Designing a minibinder against 3-dehydroquinate dehydratase

This site on 3-dehydroquinate dehydratase from Actinomycetes sets a strand edge and greasy leucines among charged side chains. A binder must cover that mixed surface while compensating its polar groups for the water they lose.

Target sequence: MSEVLLLNGPNLGILGRREPEIYGTDTLADIEKYVAEEVAEAGWRVRSLQYDGEGEMVRAVQDNYDTVGAIVNPGALMIAGWSLRDALANYPRPWVEVHLSNVWARERFRHQSVLGPIATGVVFGLGADGYRLAARALVLRARPHDTEGGTPA

Starting binder, 65 residues: FSPEEIEAVVILKYGKDKEDYKKQVLELFKMLTDPNSPKGFLKNYEFQMGDSEDYVYIYFRRKKQ

All structures and binding effects here are computed predictions, and none is an experimental result. Mutations always refer to the binder, and each set is applied to the working design, the best so far. At the start, the binder's first strand pairs with target residues Thr120 to Phe124.

1. How do E7R, Y14S and F41P change affinity for the target? Prediction: They probably lower it sharply. In a binder loop, Phe41 lies against target Glu38, Asp129, Arg132, Leu133 and Arg136, whereas proline reaches only Asp129 and Arg132. Backbone hydrogen bonds from binder positions 7 and 14 also disappear, so the blame may be shared. The starting binder remains the working design.

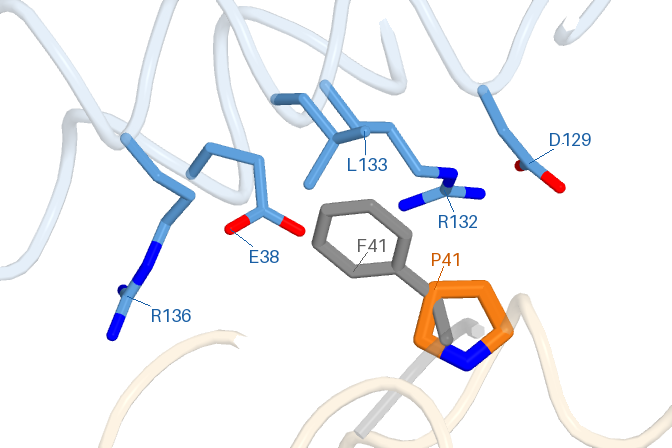
F41P beside target Glu38, Asp129, Arg132, Leu133 and Arg136, with the old side chain gray, the new one orange and target residues blue. Dashes in these pictures mark polar contacts in a single prediction; the text follows the consensus of the predictions, so the two can differ.

2. Is the combination of K13R, Y21F and Y55F an upgrade? Prediction: No, more of a sidegrade. Binder Arg13 adds a hydrogen bond to the backbone of target Pro117, and Phe21 settles against target Leu140, while position 55 loses a faint contact. These small shifts bring no clear benefit and are not kept.

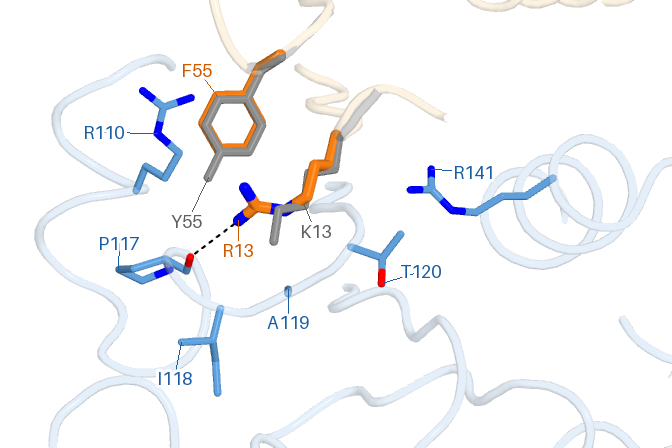
K13R and Y55F near target Pro117, Thr120 and Arg141.

3. Is binding lost with P3W and A8H? Prediction: Yes, it declines steeply. Binder Trp3 only grazes target Trp104. On the first strand, His8 gains a hydrogen bond to the backbone of target Gly125, but Ile6 loses its bond to target Asn102 and Phe41 loses some packing. The bulkier histidine may unsettle the fit. Both mutations are dropped.

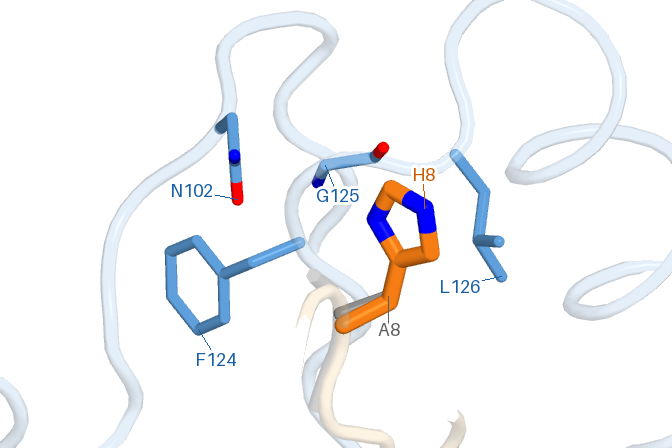
A8H near target Asn102, Gly125 and Leu126.

4. If built, would the design with A8V and Q24L beat the working design at binding? Prediction: Probably not; it would fall short. Binder Val8 still meets target Gly125 and Leu126, and Leu24, in the helix, still meets target Leu140. Packing even grows elsewhere, so the contacts do not explain the decline. Neither mutation is kept.

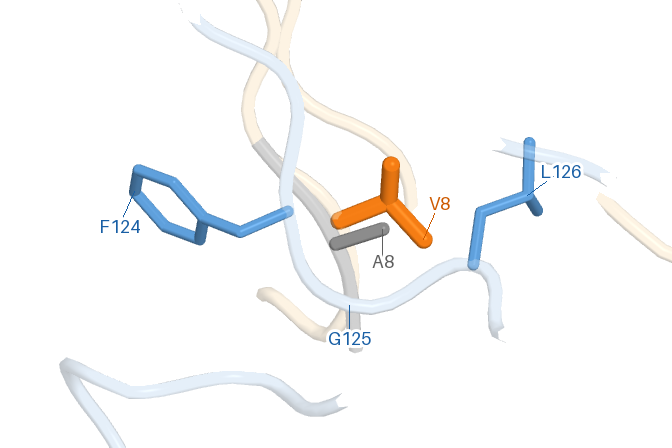
A8V beside target Phe124, Gly125 and Leu126.

5. Do A8T, V10Y and I11L weaken or strengthen the association? Prediction: They weaken it. All lie on the binder's first strand. Thr8 forms a hydrogen bond to the backbone of target Phe124, but Val9 loses its backbone pairing with that residue, and Ile6 lets go of target Asn102. Larger side chains at 8 and 10 may distort the paired strands. The working design stands.

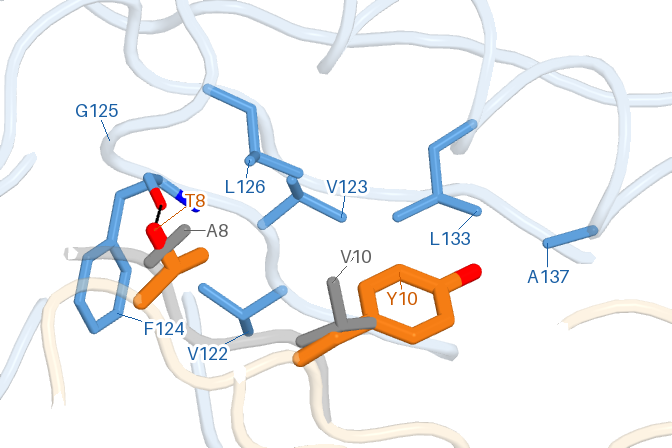
V10Y and A8T with target Val122, Val123, Phe124, Leu126 and Leu133.

6. What do L12I and F41Y do to affinity? Prediction: They probably lower it. Binder position 12 skims the target with either side chain. Tyr41 lacks phenylalanine's contacts with target Glu38 and Arg136, and neighbouring Leu42 comes off target Leu126, suggesting that the added hydroxyl is hard to accommodate. The pair is set aside.

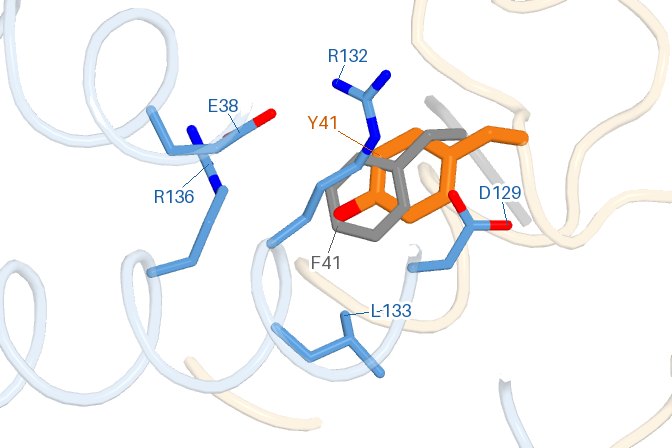
F41Y among target Glu38, Asp129, Arg132, Leu133 and Arg136.

7. Do E7H and F29W amount to an upgrade? Prediction: No, a downgrade. Binder His7 adds a hydrogen bond to the backbone of target Gly125, and Trp29 rests on target Leu133 as phenylalanine does. The salt bridge from binder Lys39 to target Glu41 disappears, but the contacts offer no clear cause. Neither mutation goes forward.

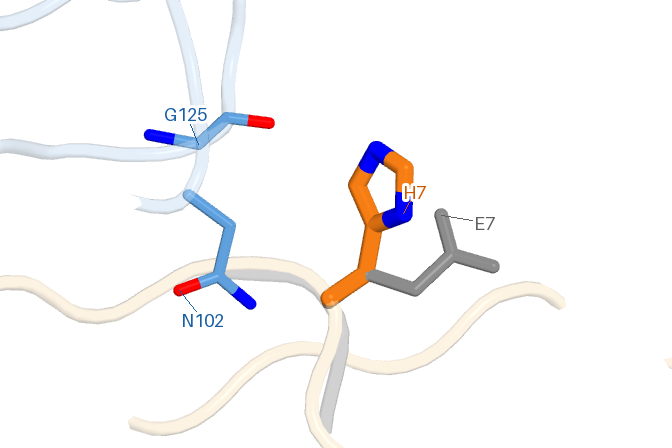
E7H beside target Asn102 and Gly125.

8. Does binding suffer with Y14K and Q24R? Prediction: No, it improves. In the binder helix, Arg24 keeps glutamine's contact with target Leu140 and adds a hydrogen bond to its backbone, plausibly because a long donor can reach a carbonyl near a helix end. Lys14 retains the backbone bond to target Arg141. The gain comes although binder Lys39 loses its salt bridge, and both mutations enter the working design.

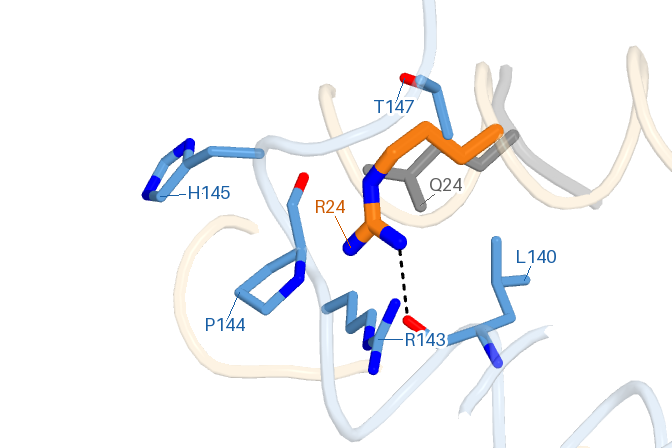
Q24R near target Leu140, Arg143 and Pro144.

9. Would a design carrying L12I, E27Y and F60I bind better than the working design? Prediction: Probably not; it would fall far short. Binder Leu12 sits against target Ala137, which isoleucine only brushes, and position 27 makes no lasting contact either way. Ile60 still meets target Leu126, but binder Tyr45 no longer does, so looser hydrophobic packing may contribute. All three are discarded.

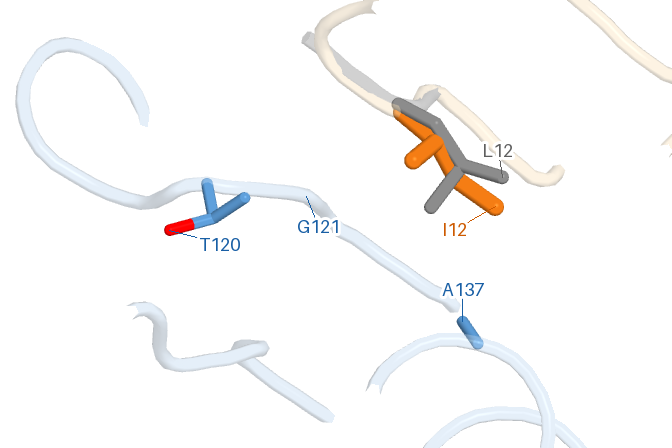
L12I near target Thr120, Gly121 and Ala137.

10. Is the association weaker or stronger with G15M, F29M and M31E? Prediction: Stronger. Where Met31 hardly reaches target Arg136, Glu31 forms a salt bridge from the binder helix. Met15 gives a binder loop a side chain to lay against target Arg141, and Met29 preserves the contact with target Leu133. Binder Lys39 also regains its salt bridge. Charge pairing and packing may both help, and all three mutations are carried forward.

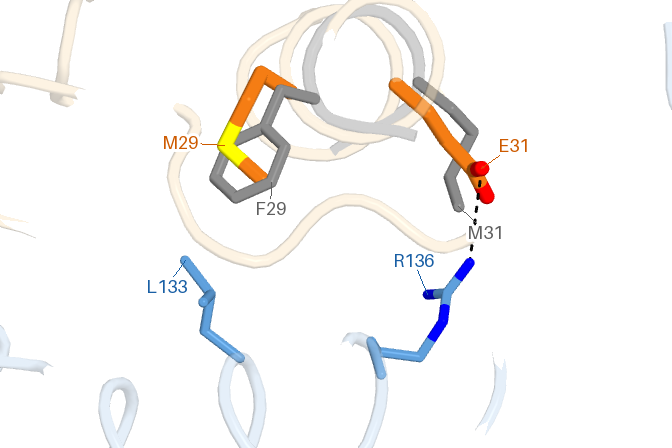
F29M and M31E with target Leu133 and Arg136.

11. How does affinity respond to L12P and K39R? Prediction: It probably drops a long way. Proline lacks a backbone NH and generally suits strands poorly. Binder Arg39 bridges to target Glu38 as well as Glu41, but also approaches the like-charged target Arg136, and binder Met29 leaves target Leu133. Strand strain or repulsion could be responsible. The working design is unchanged.

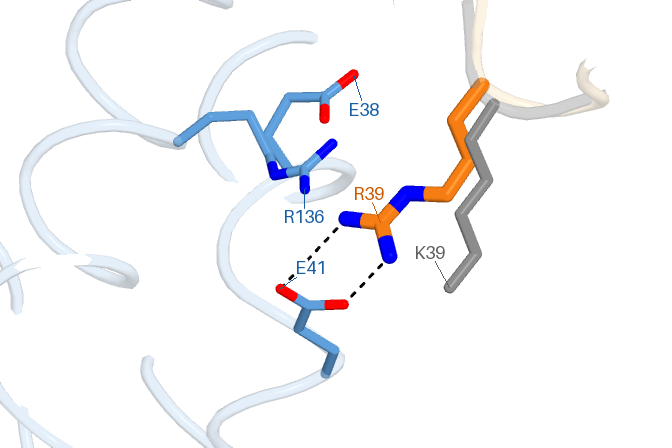
K39R near target Glu38, Glu41 and Arg136.

12. Is D20L with K63R an upgrade? Prediction: Yes, an upgrade. Binder Asp20 has no stable target contact, whereas Leu20 leans from the helix onto target His145. Position 63 stays off the interface, and Arg24 gives up its hydrogen bond to target Leu140. Leucine covering the histidine ring is a plausible cause, though it is not tested alone. Both mutations join the working design.

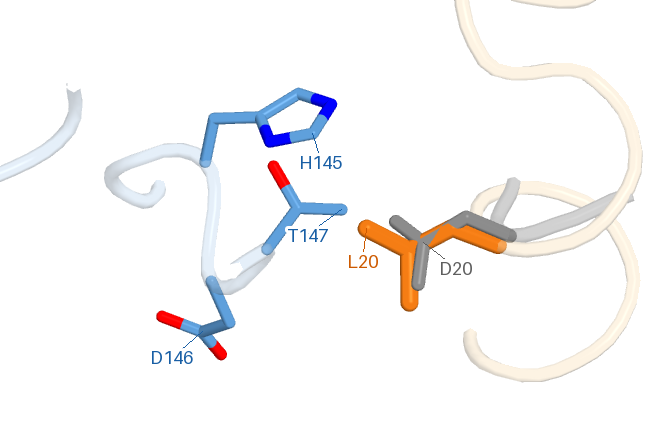
D20L beside target His145, Asp146 and Thr147.

13. Is binding lost with L28N, L32Y and F41Y? Prediction: Yes, it declines. Replacing leucines in the binder helix, Asn28 and Tyr32 both form hydrogen bonds to target Arg136, and Tyr32 also bonds to target Glu38. Tyr41, however, keeps only its contact with target Arg132. The new polar bonds apparently cannot repay the lost packing, and the design is dropped.

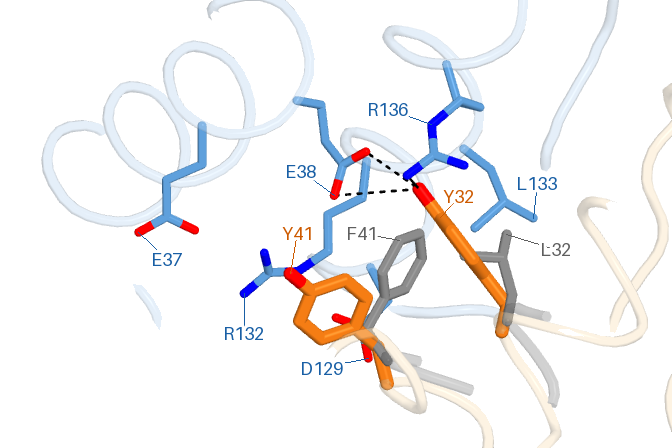
F41Y and L32Y among target Glu38, Arg132, Leu133 and Arg136.

14. If made, would the design with I11K, K13Y and Y21E outdo the working design? Prediction: Probably not; it would trail badly. Binder positions 11 and 13 keep their backbone bonds to target Val122 and Thr120, and position 21 merely exchanges glancing contacts. The contacts leave so large a loss unexplained. None of the mutations is retained.

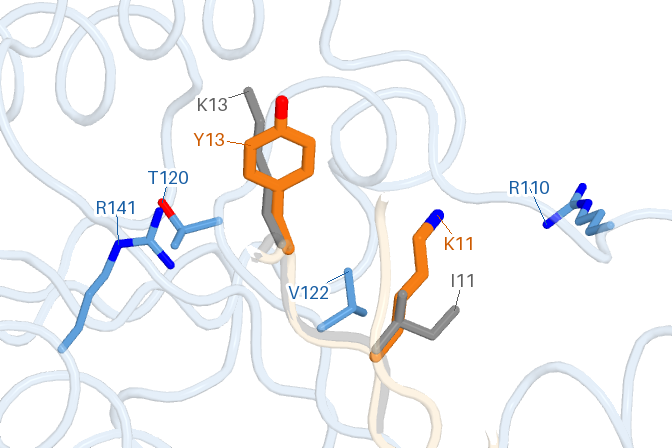
K13Y and I11K near target Arg110, Thr120, Val122 and Arg141.

15. Do A8V, R24K and F41Y loosen or tighten the association? Prediction: They loosen it. In the working design, Arg24 now bonds to the backbone of target Pro144 and forms a salt bridge with target Asp146, while lysine keeps only the packing against target Leu140. Tyr41 again retreats to target Arg132, and Val8 keeps alanine's partners. Losses at both 24 and 41 may matter. The working design stays.

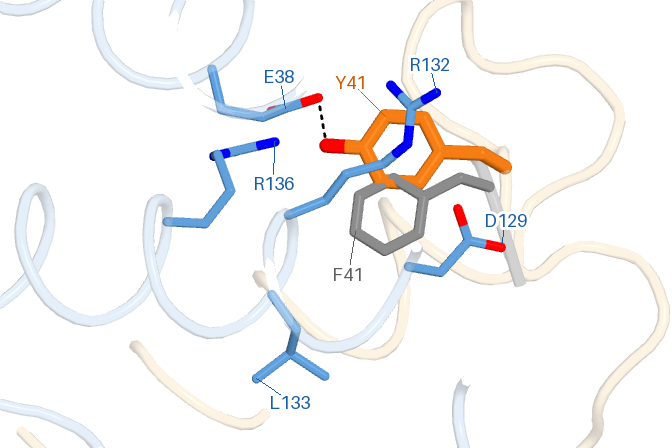
F41Y with target Glu38, Asp129, Arg132, Leu133 and Arg136.

16. How do K14H, M15I and F41L change affinity? Prediction: They probably lower it greatly. Binder His14 and Ile15 both engage target Arg141, but Leu41 misses target Glu38, Leu133 and Arg136. Hydrophobic character alone seems a poor substitute for phenylalanine's broad, flat ring. These mutations are left behind.

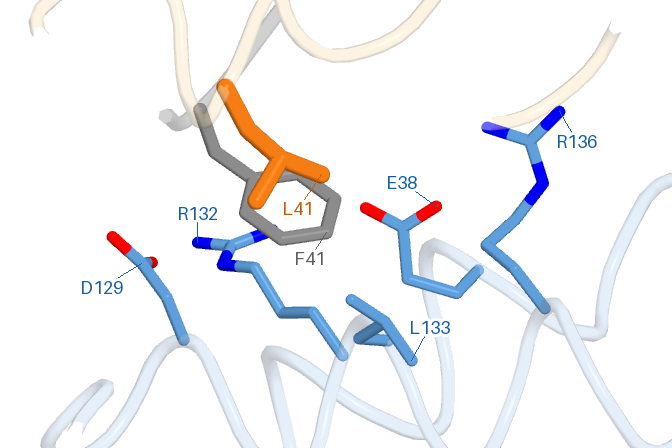
F41L among target Glu38, Asp129, Arg132, Leu133 and Arg136.

17. Are I11Q, K14D and M15Q an upgrade? Prediction: No, a downgrade. Binder Gln11 maintains the pairing with target Val122, while Asp14, Gln15 and Tyr21 gain hydrogen bonds with target Arg141. The contacts do not account for the decline, although polar replacements for Ile11 and Met15 may cost more to strip of water. The mutations are not adopted.

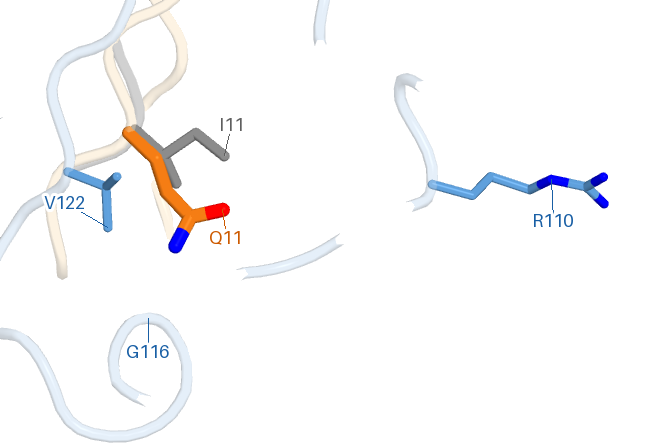
I11Q near target Arg110, Gly116 and Val122.

The best overall is design 12, which carries Y14K, G15M, D20L, Q24R, F29M, M31E and K63R. It is predicted to bind far better than the starting binder, and its interface is modelled with confidence.

Final sequence: FSPEEIEAVVILKKMKDKELYKKRVLELMKELTDPNSPKGFLKNYEFQMGDSEDYVYIYFRRRKQ

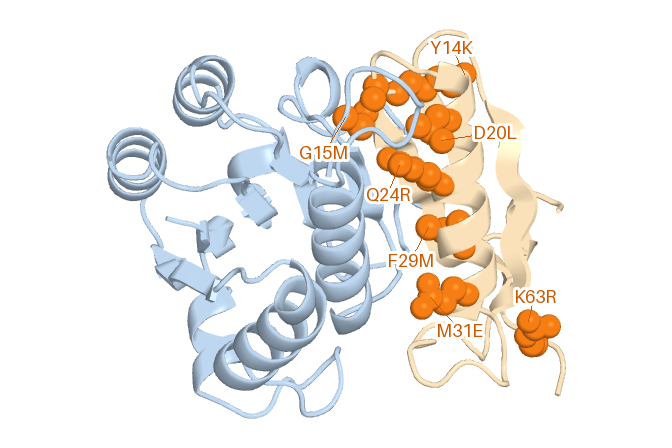
The final complex, with the target pale blue, the binder pale orange and side chains that differ from the start as orange spheres.

What does this target want from a binder? The predictions favor a strand whose backbone at Val9, Ile11 and Lys13 pairs with target Phe124, Val122 and Thr120, with small Ala8 and nonpolar Val10 and Leu12 along it. Binder Phe41 spans the patch around target Arg132 and Leu133, while the hydrophobic side chains of Met29, Leu42, Tyr45 and Phe60 cover target Leu126 and Leu133.

Around that core, the predictions favor glutamate at binder position 31 facing target Arg136, lysine at 39 facing target Glu41, arginine at 24 reaching target Pro144 and Asp146, and nonpolar side chains at 15 and 20 against target Arg141 and His145.

Because the mutations come in groups, their individual effects remain inferences. Still, the predictions argue against replacing binder Phe41, Ile11 or Leu12, enlarging Ala8, or accepting new hydrogen bonds at the expense of strand pairing and aromatic packing.